# Fitting a nanobody to a bacterial zinc finger protein

This site mixes aromatic rings, prolines and methionines with charged groups. A binder must cover the greasy patches without burying polar atoms that lack partners. The target is a bacterial zinc finger Ogr/Delta-type domain-containing protein. All structures here are modeled, so every binding effect is a prediction, not a measurement.

Target: MLEEQTICSDDVTICPHCNQRMKKWRVPDFSTWSADYFYVCFNDSCPYFVKGWEHMEKTMQQHTSYRHHYDPSRGVCGPLPVYSKTALRGDIIEE

Starting nanobody: QVQLVESGGGSVQAGGSLRLSCAASGYTSRIDAYGWFRQAPGKEREGVAALYALFGLPYYADSVKGRFTVSLDNAKNTVYLQMNSLKPEDTALYYCAARDRYVPLELKPEYYDYWGQGTQVTVSA

In silico complex, binder last:
């Protein structure tokens, strides 16, 4: 049975897993993706992020996790892979 | 709407190296992950390596860790599998696969929507 596809929340800037407001995050210029930024959940207590460590260890034998994100250019949500709690934080756009 | 074409297969002796290529074309901007799978005669198709397309972050089956390297050239939309220290048990038909699922990465064939025709790798003792 396939995992359910990730569904965006009704307010796409709110993480559906922890109900916290997400932060804007600058997408690297070297990507083939056209988005300038994503919204990313940086809540270290988010159940998606917390359970992701165990999920990746069990299914892929990798010491990684993922954070929920929304890509406004494509209208899709899904996991954004991370190797640590501090990964990706350097490109958060503070407003 | 995505086409995948593998190349680079062949025969080598144990201990040798091969590099497989997978050229992706079509609506590739929606692909979130690529994978390499293999199938030996009489066995089920198994995941070898995969990566998230956005950053090229790789994941490997335990049987190939340290020997195989998966990578993505975003400019060419081409996925590579560098296979070193090849063993006879690596003999199989190797498939490139892609998905637009936006879920945590998995090495299971049912999670991939687009498939190449495969390229044969044969490793002799």
């Amino acid at each position: 049975m396939l995992e359910e596809q990730t569904i965006c929340s009704d307010d796409v800037t709110i993480c559906p897993h922890c109900n916290q407001r997400m932060k804007k995050w600058r997408v690297p210029d070297f990507s083939t993706w056209s988005a300038d930024y994503f919204y990313v959940c940086f809540n270290d207590s988010c159940p998606y992020f917390v359970k992701g460590w165990e999920h990746m260890e069990k299914t892929m034998q990798q010491h990684t996790s993922y954070r929920h994100h929304y890509d406004p250019s494509r209208g899709v949500c899904g996991p954004l892979p991370v190797y640590s709690k501090t990964a990706l934080r350097g490109d958060i756009i503070e407003e | 709407q995505v086409q995948l074409v593998e190349s680079g297969g062949g025969s080598v002796q144990a201990g040798g190296s091969l590099r497989l290529s997978c050229a992706a074309s079509g609506y590739t901007s929606r692909i979130d992950a690529y994978g390499w799978f293999r199938q030996a005669p009489g066995k089920e198709r198994e995941g070898v390596a995969a990566l998230y397309a956005l950053f090229g972050l790789p994941y490997y089956a335990d049987s190939v860790k340290g020997r195989f390297t998966v990578s993505l050239d975003n400019a060419k939309n081409t996925v590579y599998l560098q296979m070193n220290s090849l063993k006879p048990e690596d003999t199989a038909l190797y498939y490139c696969a892609a998905r637009d699922r936006y879920v945590p990465l998995e090495l299971k064939p049912e999670y991939y929507d687009y498939w190449g025709q495969g390229t044969q790798v044969t490793v002799s003792a």

Numbering is sequential along each chain, with no antibody scheme. Three-letter names denote target residues unless marked as the binder's, and spelled-out names denote binder residues. Each step modifies the reference, the best design so far, and changes carry forward only if they beat it.

## The loops around the target's Pro81 and Trp33

Step 1 changes tyrosine 52 to serine in CDR2, where the ring rests on Pro81. Predicted recognition of the target is much poorer. No reliable pose emerges, and serine is probably too small to replace the ring.

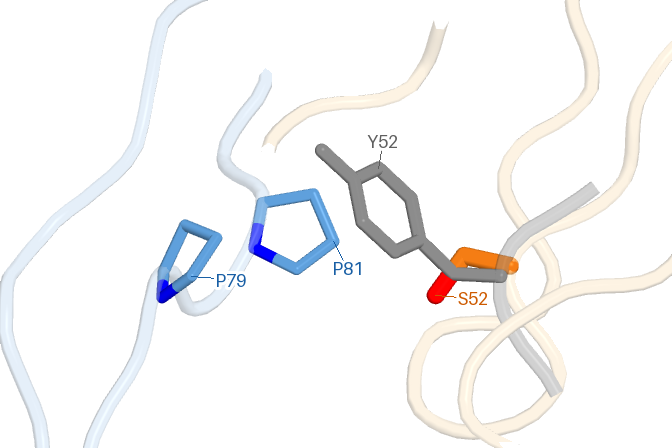
Tyrosine 52 to serine, overlaid on the reference pose near Pro79 and Pro81, with the old side chain gray, the new orange and target residues blue. Only one of the repeated predictions is pictured each time, with dashes for its possible hydrogen bonds; the discussion ignores those that don't recur across predictions.

Step 2 changes serine 29 to threonine, tyrosine 52 to phenylalanine, leucine 57 to glycine and tyrosine 102 to leucine. The old residues contact, respectively, Arg74; Pro81; Pro81 and Tyr83; and Thr6, Trp33 and Val76. Binding-wise, the modeled variant is severely impaired. Its placement is uncertain, and no single change can be blamed.

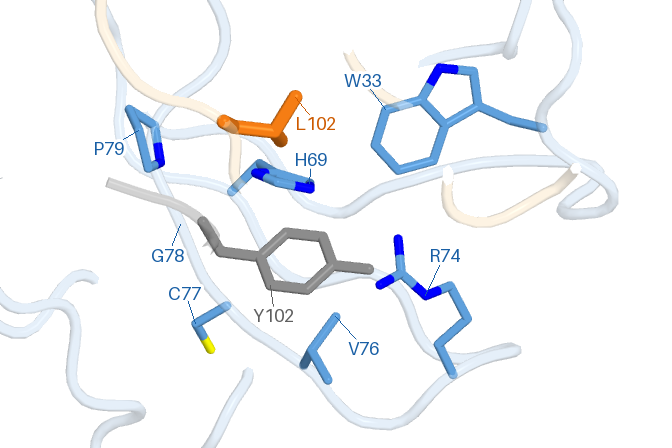
Tyrosine 102 to leucine, near Trp33, Arg74 and Val76.

Step 3 changes tyrosine 52 to phenylalanine, phenylalanine 55 to aspartate, tyrosine 59 to asparagine and tyrosine 102 to lysine. Position 55 touches Trp25, Pro28, Phe30 and Leu80, position 59 touches Met56, Met60 and Gln62, and the others sit as before. In silico, this looks like a major downgrade. There is no dependable pose, and charges may be ill-suited to these greasy patches.

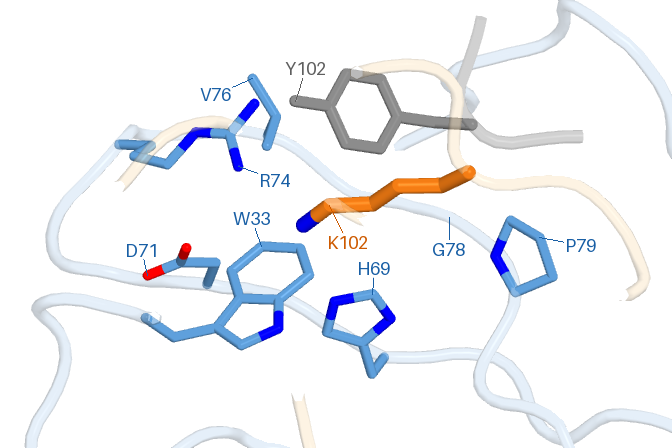
Tyrosine 102 to lysine, near Trp33, Asp71 and Val76.

## The helix face and neighboring strands

Step 4 changes tyrosine 59 to serine, proline 104 to arginine, leucine 105 to isoleucine and tyrosine 111 to phenylalanine. Positions 59 and 105 share Met60, the proline meets His55, Tyr66 and Pro79, and position 111 meets Leu2 and Glu3. Predicted binding is worse than the reference's. The pose is unresolved, though reduced cover of the methionines may contribute.

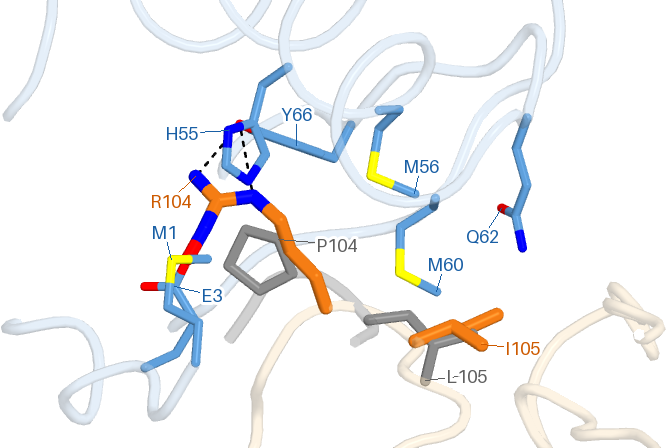
Proline 104 to arginine and leucine 105 to isoleucine, near His55, Met60 and Tyr66.

Step 5 changes only proline 104 to alanine, in CDR3 against His55, Tyr66 and Pro79. Modeled recognition is far poorer, with no trustworthy pose. Alanine may offer too little surface to pack here.

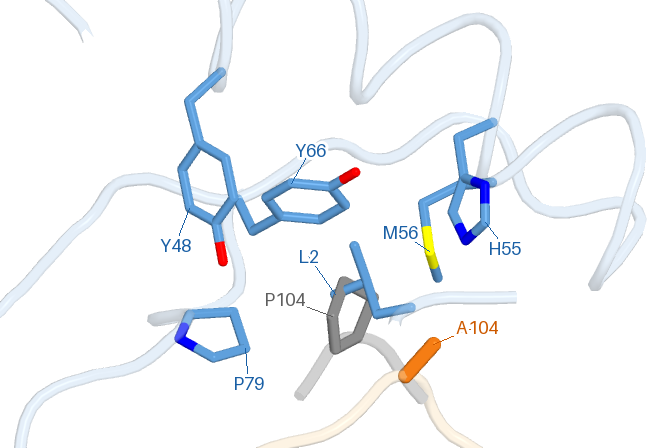
Proline 104 to alanine, near His55, Tyr66 and Pro79.

Step 6 changes arginine 30 to histidine, leucine 57 to methionine, tyrosine 59 to arginine and tyrosine 102 to serine. The original arginine lies near the like-charged Arg74, while the others cover Pro81, the methionines and Trp33. Computed binding is badly impaired. No clear pose results, and losing two rings may outweigh any relief from repulsion.

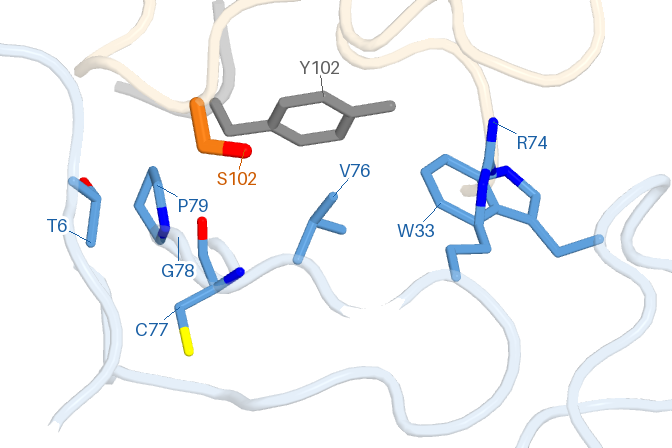
Tyrosine 102 to serine, overlaid on the reference pose near Trp33 and Val76.

Step 7 changes tyrosine 52 to methionine, again beside Pro81. The model indicates a steep downgrade and no firm placement. Since both serine and methionine fall short alone, this position probably needs tyrosine's shape as well as its greasiness.

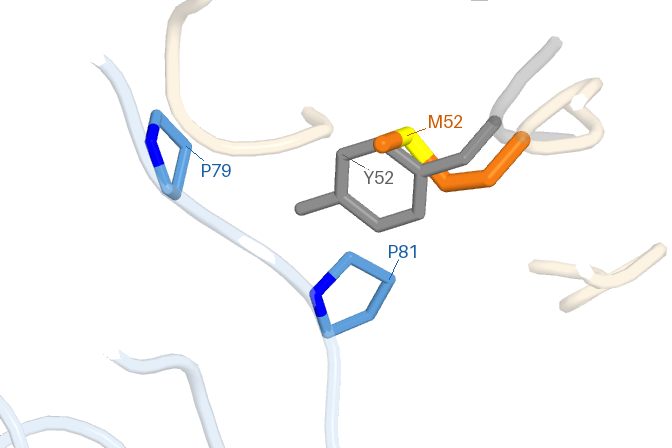
Tyrosine 52 to methionine, near Pro79 and Pro81.

Step 8 changes leucine 57 to phenylalanine, tyrosine 59 to phenylalanine, proline 104 to lysine and leucine 105 to aspartate. The old residues touch, respectively, Pro81 and Tyr83; Met56, Met60 and Gln62; His55, Tyr66 and Pro79; and Met60. Predicted binding is better, and this becomes the reference.

Phenylalanine 57 adds Thr64 and Val82 to its contacts, and phenylalanine 59 adds Pro81. Lysine 104 lies along Tyr48, Tyr66 and Pro79, its long chain perhaps supplying surface that alanine lacks. Aspartate 105 hydrogen-bonds to His55. Broader packing with a polar partner plausibly helps, but the four changes share the credit.

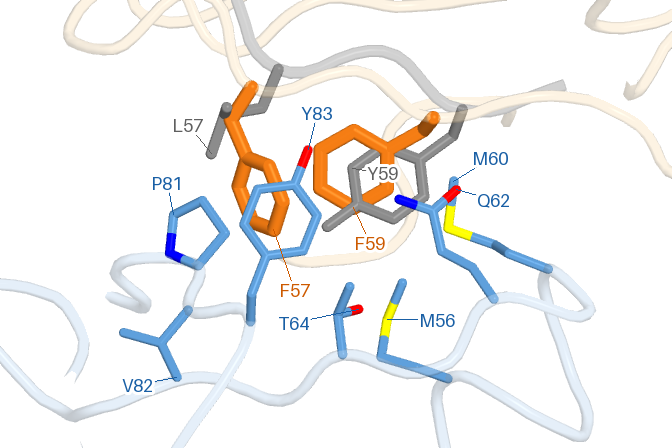
Tyrosine 59 to phenylalanine and leucine 57 to phenylalanine, near Met56, Met60, Pro81 and Tyr83.

## The target's N-terminus and His55

Step 9 changes valine 103 to histidine, where valine only grazes Glu3, Gln5 and Pro79. Predicted recognition is much poorer, and the pose is uncertain. Such light contacts do not explain the loss.

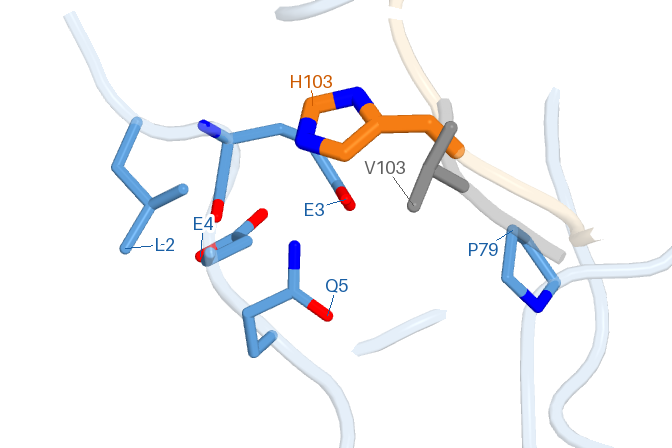
Valine 103 to histidine, overlaid on the reference pose near Glu3, Gln5 and Pro79.

Step 10 changes isoleucine 31 to threonine, arginine 101 to phenylalanine, valine 103 to serine and aspartate 105 to arginine. Position 31 makes a backbone hydrogen bond to Trp33, 101 brushes Arg74, 103 skims the N-terminus, and 105 bonds to His55. Modeled binding is heavily impaired, without a credible pose. Losing the His55 partner is one possible cause.

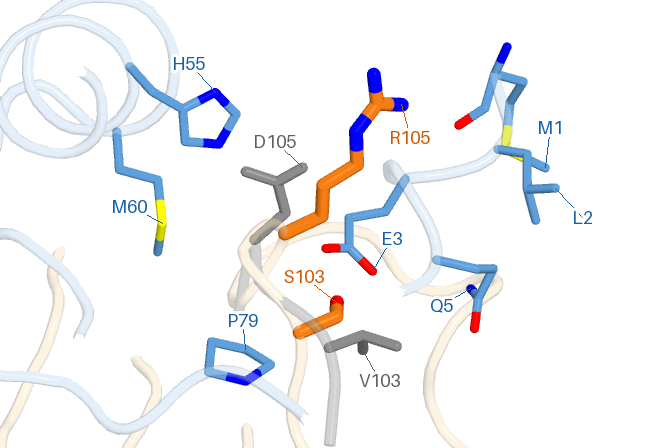
Valine 103 to serine and aspartate 105 to arginine, overlaid on the reference pose near Glu3, Gln5 and His55.

## The patch around the target's Trp25

Step 11 changes isoleucine 31 to valine, phenylalanine 55 to tyrosine, proline 58 to tyrosine and tyrosine 102 to glutamate. Positions 31 and 58 make backbone bonds to Trp33 and Gln62, 55 touches Trp25 and Leu88, and 102 packs against Trp33 and bonds to Asp71. In silico, this is a large downgrade with no settled pose. Glutamate could repel Asp71, although it is not tested alone.

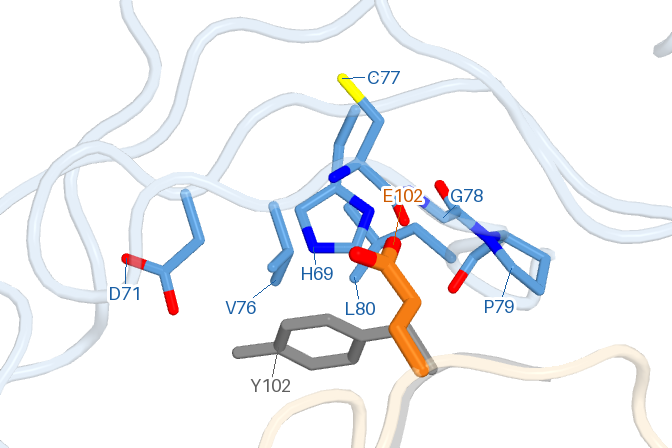
Tyrosine 102 to glutamate, overlaid on the reference pose near His69, Asp71 and Val76.

Step 12 changes leucine 54 to phenylalanine, phenylalanine 57 to proline, aspartate 105 to lysine and tyrosine 111 to proline. The leucine nestles among Trp25, Pro28, Trp33 and Phe38, while the others meet Pro81 through Tyr83, His55 and the N-terminus. Expected binding is far worse than the reference's. With no reliable pose, crowding and loop distortion remain guesses.

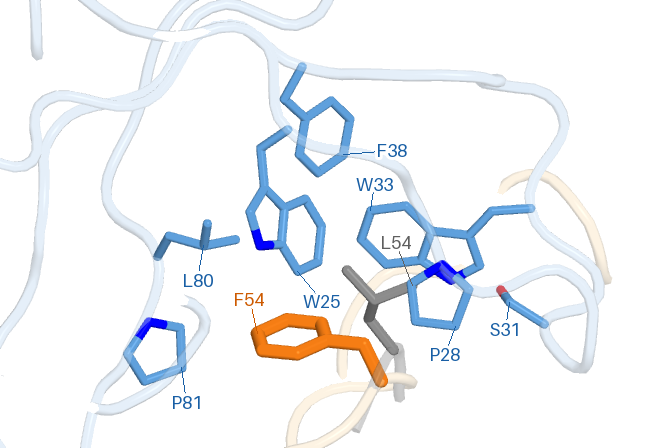
Leucine 54 to phenylalanine, overlaid on the reference pose near Trp25, Trp33 and Phe38.

Step 13 changes only phenylalanine 55 to tyrosine, against Trp25 and Leu88. Predicted recognition is better, giving a new reference. The ring keeps both neighbors, adds Pro81 and hydrogen-bonds to that residue's backbone. The hydroxyl probably supplies a polar anchor without sacrificing packing, a benefit that the other changes in step 11 apparently mask.

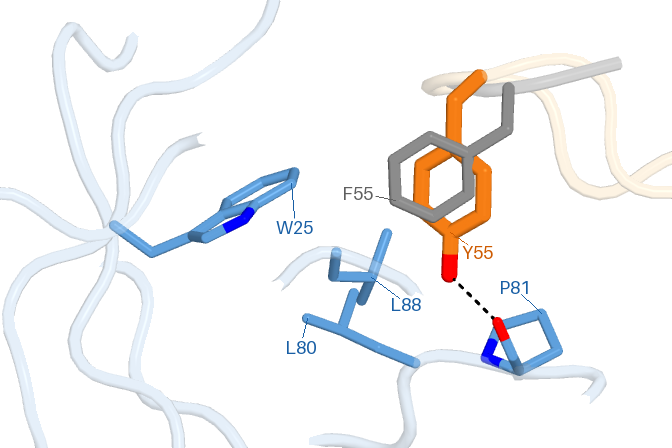
Phenylalanine 55 to tyrosine, near Trp25, Pro81 and Leu88.

## The stretch from the target's Tyr66 to Pro81

Step 14 changes arginine 30 to asparagine, tyrosine 55 to isoleucine, phenylalanine 57 to proline and tyrosine 102 to leucine. Positions 30 and 102 bond to Arg74, while 55 and 57 share Pro81. Computed binding is sharply impaired, and the placement is unclear. Removing both rings from Pro81 probably contributes.

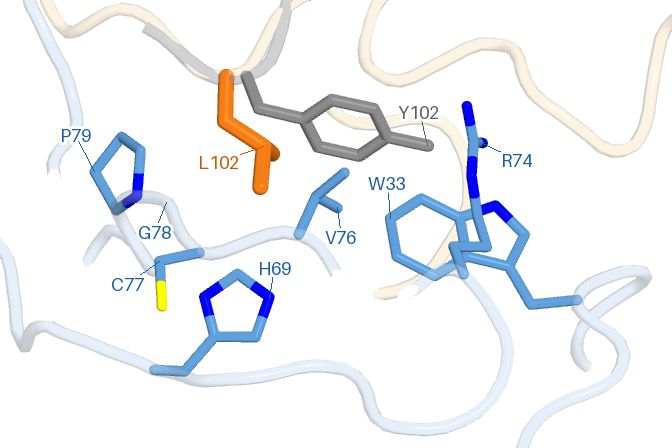
Tyrosine 102 to leucine, overlaid on the reference pose near Trp33, Arg74 and Val76.

Step 15 changes tyrosine 55 to isoleucine, tyrosine 102 to arginine, lysine 104 to histidine and aspartate 105 to arginine. Their current partners include Pro81, Arg74, Tyr66 and His55, respectively. The model shows a major downgrade and no convincing pose. Hydrogen bonds are likely lost, and arginine 102 may repel Arg74.

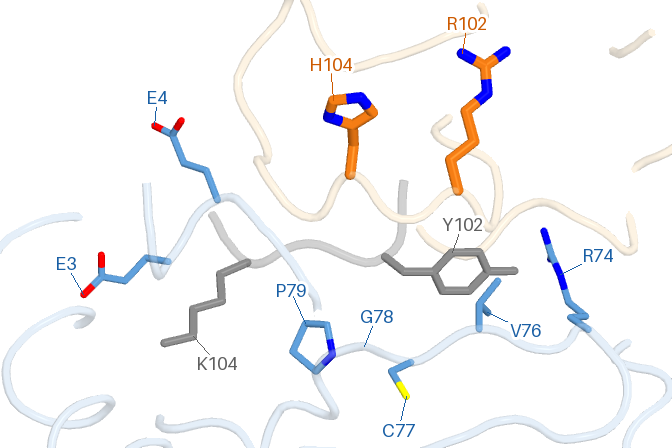
Tyrosine 102 to arginine and lysine 104 to histidine, overlaid on the reference pose near Glu4, Arg74 and Pro79.

Step 16 changes tyrosine 52 to alanine, tyrosine 55 to asparagine, phenylalanine 59 to asparagine and tyrosine 111 to leucine. The first three all touch Pro81, and position 111 grazes Glu4. Predicted binding falls far below the reference's, with no secure pose. Stripping the aromatic cluster is the likely reason.

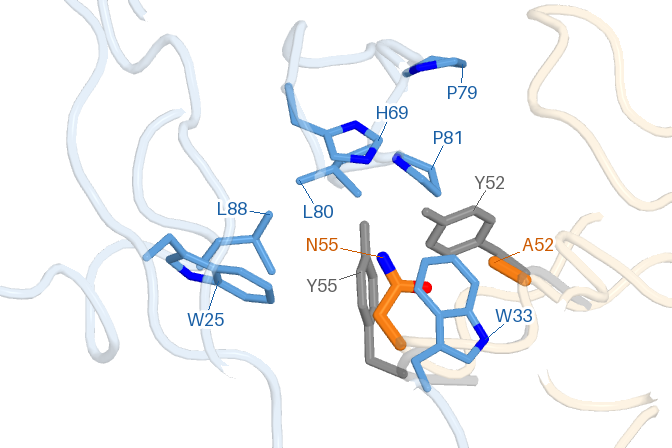
Tyrosine 55 to asparagine and tyrosine 52 to alanine, overlaid on the reference pose near Trp25, Leu80 and Pro81.

Step 17 changes tyrosine 52 to leucine, valine 103 to histidine, lysine 104 to proline and glutamate 106 to proline. Position 52 covers Trp33, Leu80 and Pro81, 103 brushes Pro79, 104 packs against Tyr66, and 106 bonds to Tyr66. Modeled recognition is much poorer, and the pose is doubtful. This fits the earlier sensitivity of position 52 without isolating it.

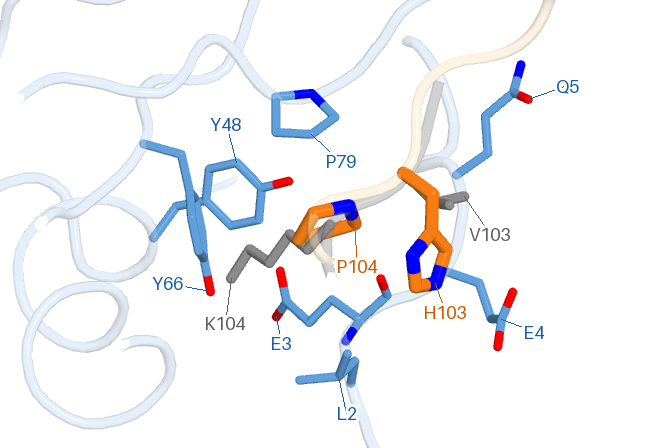
Lysine 104 to proline and valine 103 to histidine, near Glu4, Tyr66 and Pro79.

Step 18 changes alanine 33 to isoleucine, tyrosine 102 to leucine, valine 103 to histidine and glutamate 106 to proline. The alanine has no steady target contact, the tyrosine meets Thr6, Trp33, Arg74 and Val76, the valine skims Glu4, Thr6 and Pro79, and the glutamate bonds to Tyr66. Binding-wise, the prediction is greatly improved, and all four changes are kept.

Leucine 102 now packs against Pro79 and Pro81, and proline 106 against Met60. Histidine 103 stays peripheral, and isoleucine 33 still lacks a steady contact. Elsewhere, aspartate 32 gains a salt bridge to Arg74, and lysine 104 a backbone bond to Tyr66. CDR3 may be resettling as a unit, since its three changes each also appear in poorer variants.

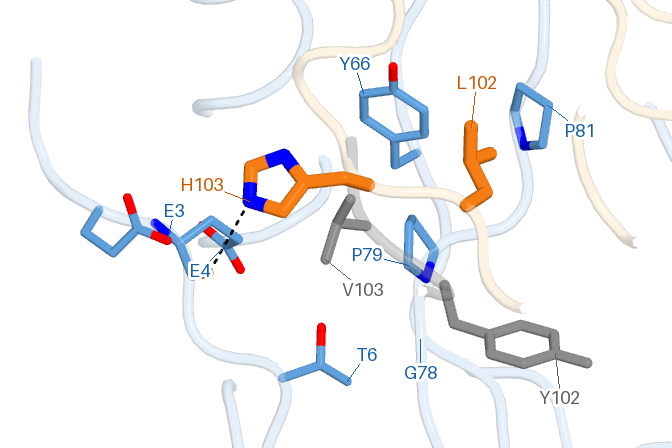
Tyrosine 102 to leucine and valine 103 to histidine, near Tyr66, Pro79 and Pro81.

## What the target wants

The best design combines steps 8, 13 and 18. It has a confidently modeled interface and is predicted to bind far better than the start.

Final nanobody: QVQLVESGGGSVQAGGSLRLSCAASGYTSRIDIYGWFRQAPGKEREGVAALYALYGFPFYADSVKGRFTVSLDNAKNTVYLQMNSLKPEDTALYYCAARDRLHKDPLKPEYYDYWGQGTQVTVSA

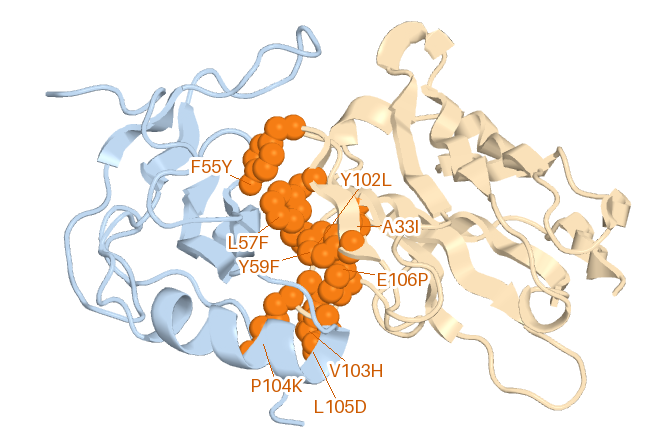
The final complex, with the target pale blue, the binder pale orange and side chains that differ from the start as orange spheres.

The predictions favor an aromatic CDR2 around Pro81: tyrosines at binder positions 52 and 55, and phenylalanines at 57 and 59. The two tyrosines have the clearest support, from single changes. Leucine 54 fills the patch by Trp25 and Phe38.

In CDR3, they favor nonpolar leucine 102 on Pro79 and Pro81, with proline 106 and leucine 107 on Met60. Polar partners complete the interface: lysine 104 with Glu4, aspartate 105 with His55, and aspartate 32 with Arg74.

They disfavor replacing tyrosine 52, shrinking position 104 to alanine and, less conclusively, removing other CDR2 rings or putting charge at 102 or positive charge at 105. Histidine 103 is favored only alongside its accompanying changes, so CDR3 is best judged as a whole.